# A nanobody interface on a putative *Xenorhabdus* capsid protein

A methionine on a helix of the target, the putative major capsid protein from *Xenorhabdus*, lies where the CDR2 and CDR3 loops of the starting nanobody converge. Aliphatic and charged side chains surround it. All structures and binding outcomes here are computational estimates, and none has been measured.

Target sequence: MVLNSVLKKIAIPKNTMKKLLELRQQKATFTDQMRSLLTKAEDEKRSLNTDEAKQFDELRNQSDALNAEIARYEALSDEERNQAKNQPASKNLTAW

Starting nanobody: QVQLQESGGGLVQAGGSLRLSCVASGRGFSEYAMVWFRQAPGKERKFVAAIFDKYTEYAESVKGRFTISRDNAKNTVHLQMNSLKPEDTAVYYCHSRHFLDDSKYWGKGTQVTVSS

Structure prediction before any mutation:
């Protein structure tokens, strides 16, 4: 299959990138849930109630905790790509 | 299913510029590598440029002249082609590949003709 050829062409670190995509999706899920709480309250023409505010704050904390992990995997992804492009074994043997 | 539609091709004089666009249908655009290929008459399809996430690669023949970019909010990838040469004349194809499951799609192509 050609997936590996294209990804090798742009030197994508597959395992690190897979984890990064998973973390980004998890963060997006928390953000969507936060938005849903606000949208429900807006549709009912009110502010968040106490339970909703508590839930919103918990979701925000979970989303913020992911920021640090995402940044770590972004840095690792950049480093692994640089190593692959700069090493002798990373020469253009992965042609199209 | 993903459908890809290229636009922005045409006739341009050597030294000129064109900007190609490719709009993808469907969900999960950010999980796809987006690639431009080109095919001159009688020749095989050749790699031009690719982008996945923030990472890009170019064919040596276009480095410094072409820039690939993407806008995930609009499900669009672009190819800015500057300093065009007659040897850039080809049908340009948008291609997508899903990072995890390797689903692959091709656009119908857009003609670029660079006159002397």

Numbering is sequential along each chain and follows no antibody scheme. Mutations are always in the binder and are made on the template, the best design so far.

## The CDR2 and CDR3 loops

Design 1 carries E57Y/R97W/F99T/D102Y. In CDR2, Glu57 forms salt bridges with target Arg81 and Lys85. In CDR3, Phe99 covers the target surface around Met17 and Leu21, while Arg97 and, marginally, Asp102 touch target Leu3. The predicted effect is strongly unfavorable for binding. No reliable bound arrangement emerges, perhaps because charge pairing and nonpolar cover are removed together.

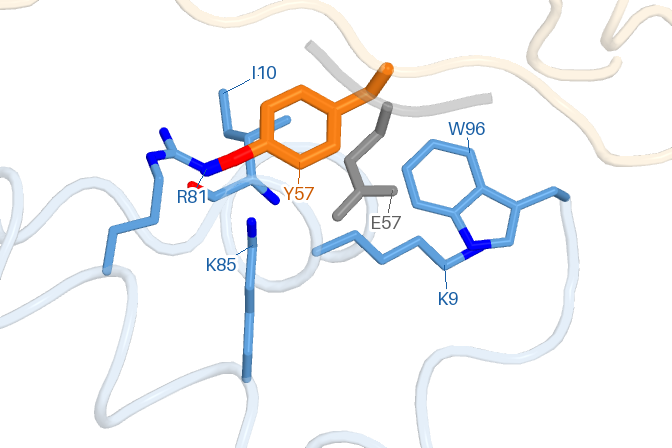
E57Y beside target Lys9, Ile10, Arg81 and Lys85, with the old side chain gray, the new one orange and target residues blue. Each close-up shows one of several predicted models, with close polar atoms joined by dashes; the text goes by what most predictions agree on, which may be fewer bonds.

Design 2, K54S/T56F, alters CDR2, where Lys54 pairs with target Asp78 and the Thr56 backbone hydrogen-bonds to target Arg81. With these mutations, affinity is expected to stay about the same, and the template is kept. Ser54 has no stable partner, Phe56 only grazes target Ile10 and Arg81, and binder Tyr55 leaves target Ile12. The salt bridge may be dispensable, or its loss may be offset.

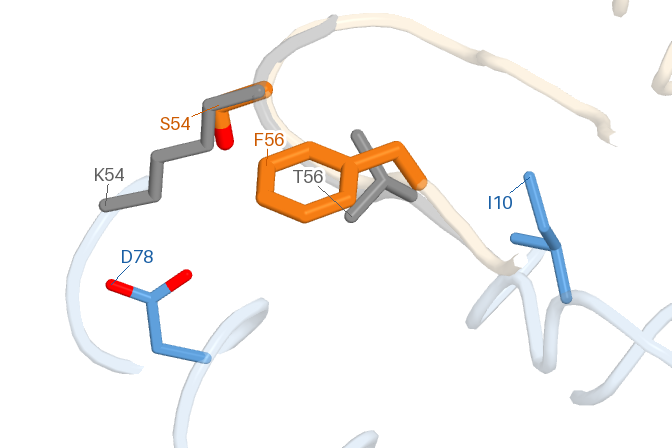
K54S/T56F with target Ile10 and Asp78.

Design 3 introduces Y55L/D102E. Tyr55 of CDR2 lies against target Ile12, Met17 and Arg81 and hydrogen-bonds to target Ser77 and Asp78, whereas binder Asp102 skims target Leu3. The variant's modelled grip loosens greatly. It cannot be placed with confidence, plausibly because leucine offers neither a broad ring nor a hydroxyl to this partly polar site.

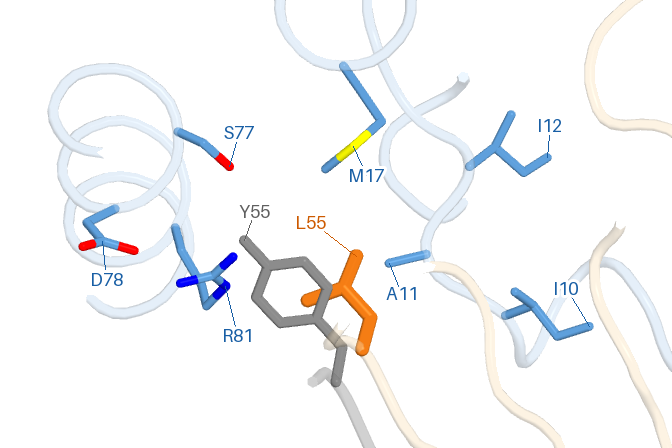
Y55L among target Ile12, Met17, Ser77, Asp78 and Arg81.

Design 4, Y55A/R97N, replaces the same tyrosine and the CDR3 arginine resting on target Leu3. The computed effect on binding is unfavorable. The bound geometry is uncertain, but alanine presumably cannot span the tyrosine's site. Contacts do not explain why the penalty is milder than in design 3.

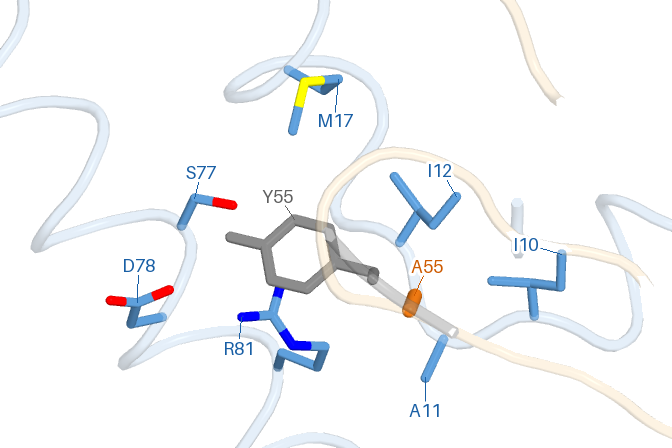
Y55A with target Ile12, Met17, Ser77, Asp78 and Arg81.

## Around target Met17 and Arg81

Design 5 combines V35I/D53N/F99L/D102E. Binder Asp53 pairs with target Arg24 and shares target Met17 with Phe99, while Val35 of CDR1 and Asp102 brush target Val6 and Leu3, respectively. With this set, predicted affinity falls sharply. No dependable complex results. Neutralizing Asp53 may contribute, although its effect cannot be separated from the others.

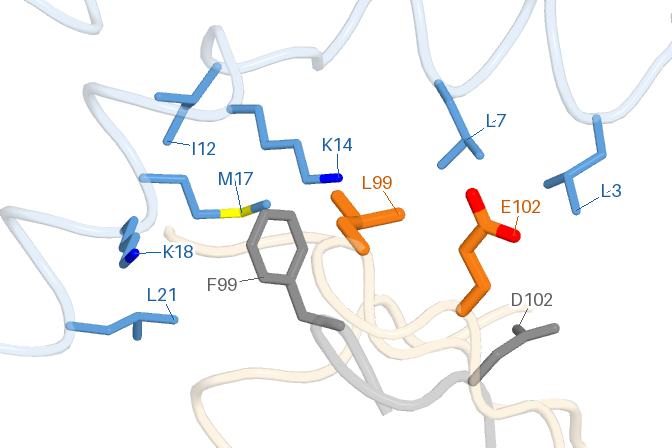
F99L/D102E near target Leu3, Lys14, Met17, Lys18 and Leu21.

Design 6 is E57D/H98N. Besides forming salt bridges, binder Glu57 lies along target Lys9 and Ile10; His98 of CDR3 has no consistent partner. The variant's hold on the target is predicted to loosen. Its placement is unresolved, but aspartate keeps the charge on a shorter side chain, suggesting that reach matters.

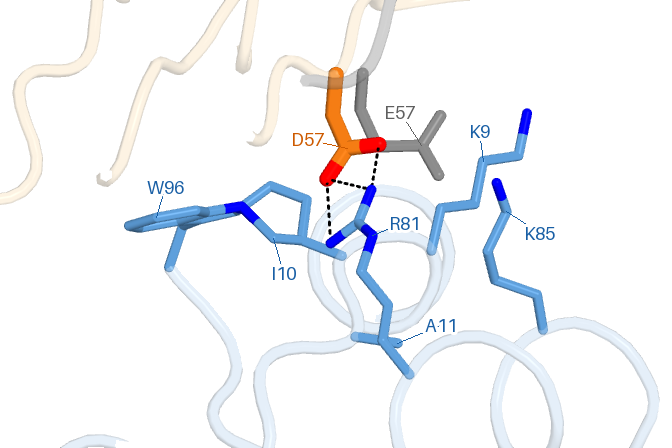
E57D beside target Lys9, Ile10, Arg81 and Lys85.

Design 7, Y55T/D102M, exchanges the tyrosine bonded to target Ser77 and Asp78 and the aspartate near target Leu3. The modelled effect is highly unfavorable for binding. No clear binding mode appears. Threonine retains a hydroxyl, but probably holds it too near the backbone to stand in for that of tyrosine.

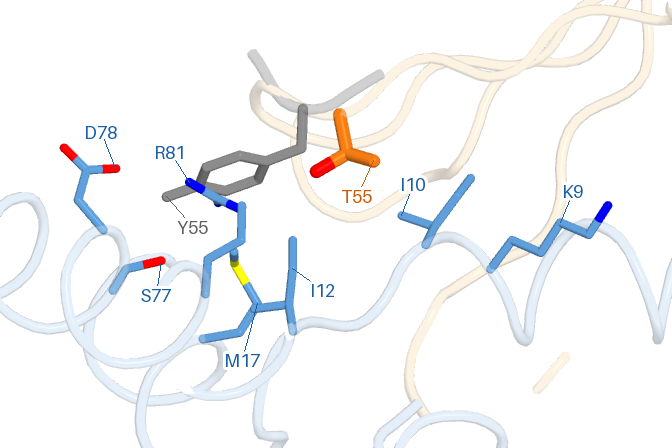
Y55T among target Ile12, Met17, Ser77, Asp78 and Arg81.

Design 8 carries E57V/F99Q, at the glutamate facing target Arg81 and Lys85 and the ring covering target Met17. Given these changes, affinity is expected to decrease steeply. The complex is poorly defined. Valine cannot form salt bridges, and polar glutamine likely suits the nonpolar patch poorly.

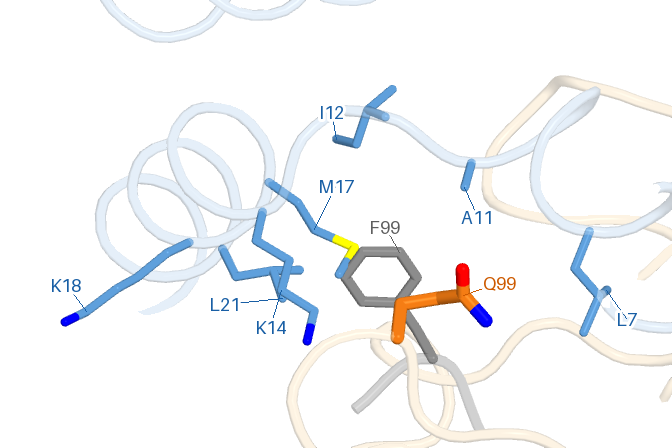
F99Q with target Ile12, Lys14, Met17, Lys18 and Leu21.

Design 9, D53L/F99Y, changes the partner of target Arg24 and the ring lying between target Ile12 and Leu21. The computed grip becomes far weaker, so the starting nanobody remains the template. No trustworthy pose is found. Leucine may leave the target arginine uncompensated, and the added hydroxyl may be hard to bury.

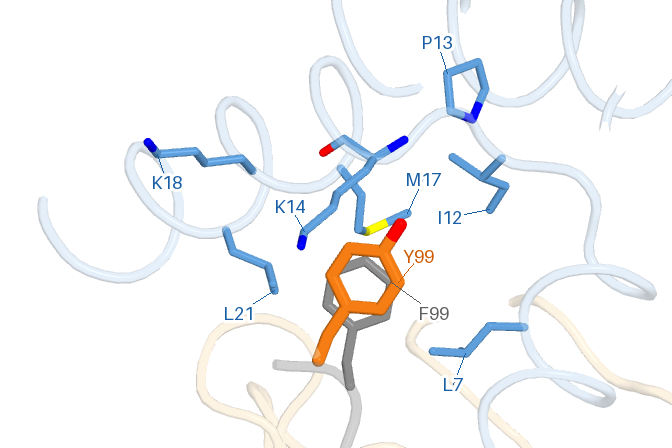
F99Y beside target Ile12, Lys14, Met17, Lys18 and Leu21.

## The acidic patch and the CDR3 tip

Design 10 introduces K54R/R97M, at the lysine paired with target Asp78 and the arginine on target Leu3. The predicted effect is favorable for binding, and this design becomes the template. Arg54 keeps the salt bridge and also lies against target Glu74, hydrogen-bonding to its backbone, despite the like charge of target Arg24 nearby. Met97 meets target Leu7 and Trp96, while binder Phe47 and Phe99 release target Lys9 and Ile12, respectively. Either arginine's wider bonding capacity or methionine's better match to a nonpolar surface could explain the gain.

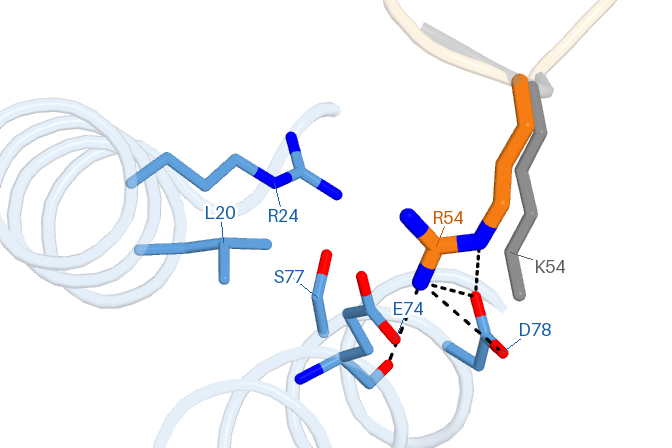
K54R with target Arg24, Glu74, Ser77 and Asp78.

Design 11, F99L/D101T/D102N/K104S, is confined to CDR3. Phe99 now contacts target Lys14, Met17, Lys18, Leu21 and Trp96, and the other replaced residues have no persistent partners. With these mutations, predicted affinity increases, and all four enter the template. The pose shifts, and Leu99 keeps those neighbors except Trp96. Binder Glu31 gains a hydrogen bond to target Gln25 and binder Val35 settles on target Val6, while binder Ala33, Phe37 and Phe47 give up some packing. A smaller side chain or fewer loop charges may permit this reseating. F99L also occurs in design 5, so that loss probably reflects its companion mutations or the earlier template.

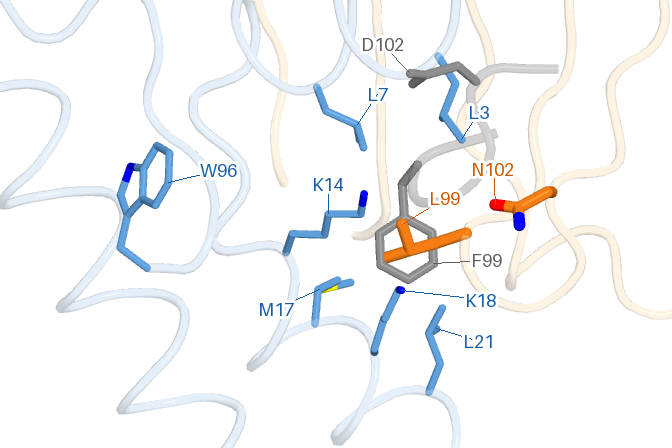
F99L/D102N near target Leu3, Lys14, Met17, Lys18, Leu21 and Trp96.

Design 12 is R54K/E57D. Binder Arg54 engages target Glu74 and Asp78, and binder Glu57 bridges target Arg81 and Lys85. The variant's modelled grip loosens. Lys54 retains only the Asp78 salt bridge. Asp57 keeps Arg81 and bonds to the backbone of target Ala11, but loses target Lys85, Lys9 and Ile10. Reduced reach at either position is a likely cause, consistent with design 6.

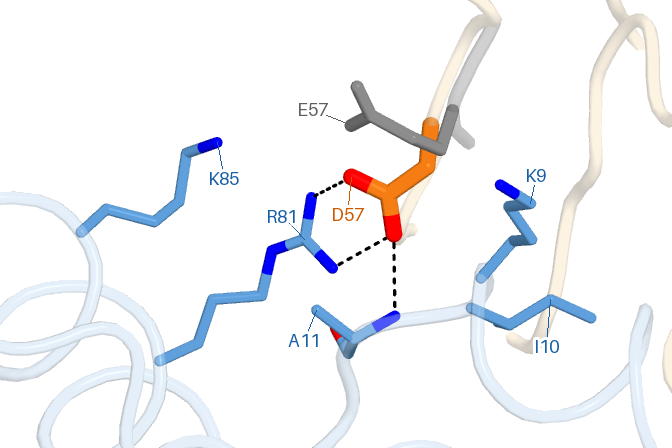
E57D with target Lys9, Ile10, Ala11, Arg81 and Lys85.

Design 13, E31T/L99Y, replaces the CDR1 glutamate bonded to target Gln25 and the leucine on the target's Met17 helix. The computed effect is strongly unfavorable for binding. Thr31 merely brushes target Leu21. Tyr99 contacts target Ile12 and Lys14, bonding to the latter's backbone, but leaves target Met17, Lys18 and Leu21. The new bond apparently cannot repay the contacts lost along the helix.

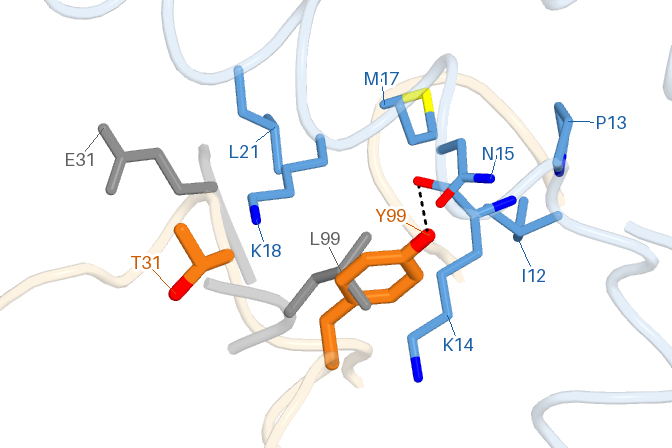
E31T/L99Y near target Ile12, Lys14, Met17, Lys18 and Leu21.

## The target's N-terminal helices

Design 14 carries G28A/H95Y. Gly28 of CDR1 makes no lasting contact, and His95 at the base of CDR3 just reaches target Val2. With this pair, affinity is expected to rise, and both mutations join the template. Tyr95 rests against Val2, while Ala28 remains without a partner. Binder Met97 trades Val2 for target Leu7, which binder Leu99 also reaches, and binder Glu57 leaves target Lys9. The larger ring probably covers this nonpolar helix end better, though alanine could help by stiffening CDR1.

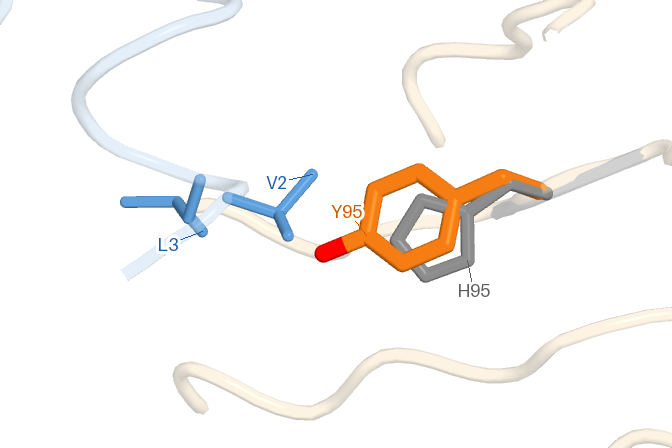
H95Y beside target Val2 and Leu3.

Design 15 combines D53E/H98I/L99V/L100R. Binder Asp53 pairs with target Arg24, and His98 skims target Leu3 and Gln25. Binder Leu99 contacts target Leu7, Lys14, Met17 and Lys18, and Leu100 lies on target Lys18, Leu21 and Glu22. The predicted hold slackens drastically. No credible pose remains, so the cause is uncertain. Valine may be too short, arginine may repel the target's lysines, and glutamate may misalign the salt bridge.

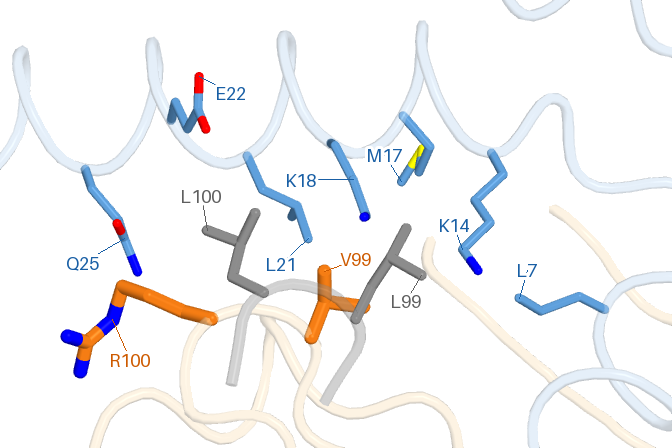
L99V/L100R laid onto the earlier design's pose, with target Leu7, Met17, Lys18, Leu21 and Glu22.

Design 16, D53Y/R54K/L99M/L100W, changes the same leucines and the CDR2 partners of target Arg24 and Asp78. The modelled effect on binding is highly unfavorable. Tyr53 packs broadly and hydrogen-bonds to target Arg24 and Glu74 but forms no salt bridge, while Lys54 pairs with target Glu74 and Asp78. Trp100 occupies the target patch from Lys14 to Leu21, Met99 touches only target Ile12, and binder Glu31 and Phe52 lose target Gln25 and Leu7, respectively. The bulky rings may make their contacts by displacing better-fitting ones.

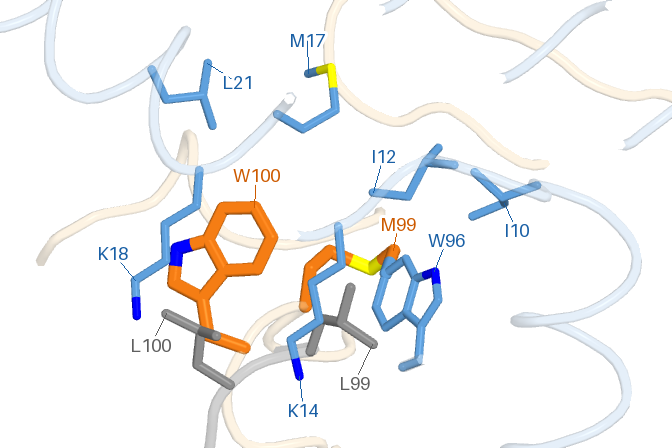
L99M/L100W with the old binder laid onto the new pose, near target Ile12, Lys14, Met17, Lys18 and Leu21.

## The assembled interface

Design 14 is the best overall, carrying G28A/K54R/H95Y/R97M/F99L/D101T/D102N/K104S. Its interface is modelled with confidence, and its predicted binding is far better than that of the starting nanobody.

Final sequence: QVQLQESGGGLVQAGGSLRLSCVASGRAFSEYAMVWFRQAPGKERKFVAAIFDRYTEYAESVKGRFTISRDNAKNTVHLQMNSLKPEDTAVYYCYSMHLLTNSSYWGKGTQVTVSS

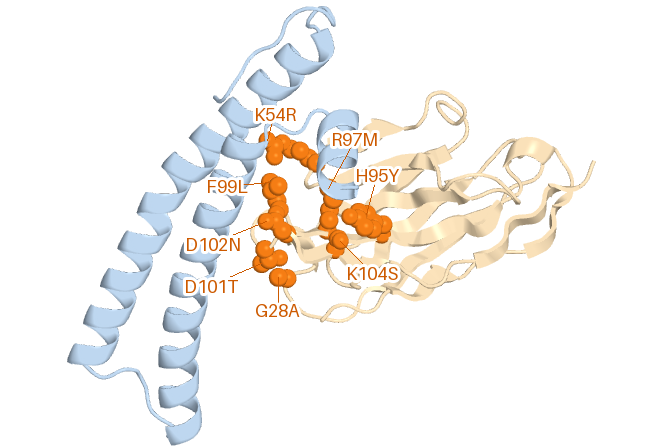
The whole final complex, with the target pale blue, the binder pale orange and side chains that differ from the start as orange spheres.

The predictions favor a CDR2 matched to the target in both charge and reach. Binder Asp53 faces target Arg24, Arg54 engages target Glu74 and Asp78, and Glu57 extends to target Arg81 and Lys85. Among them, binder Tyr55 supplies a ring for packing and hydrogen bonds to target Ser77 and Asp78.

On the N-terminal helices, they favor mostly nonpolar side chains: binder Tyr95 on target Val2, Met97 on target Leu3, Val6 and Leu7, and Phe52, Leu99 and Leu100 around target Met17 and Leu21. Binder Glu31 adds a hydrogen bond to target Gln25 at the edge.

They disfavor designs that shrink binder Tyr55, shorten or neutralize Glu57, replace Asp53, make position 99 polar, or put arginine or tryptophan at position 100. Because every design changes several residues, each of these preferences is inferred from combinations.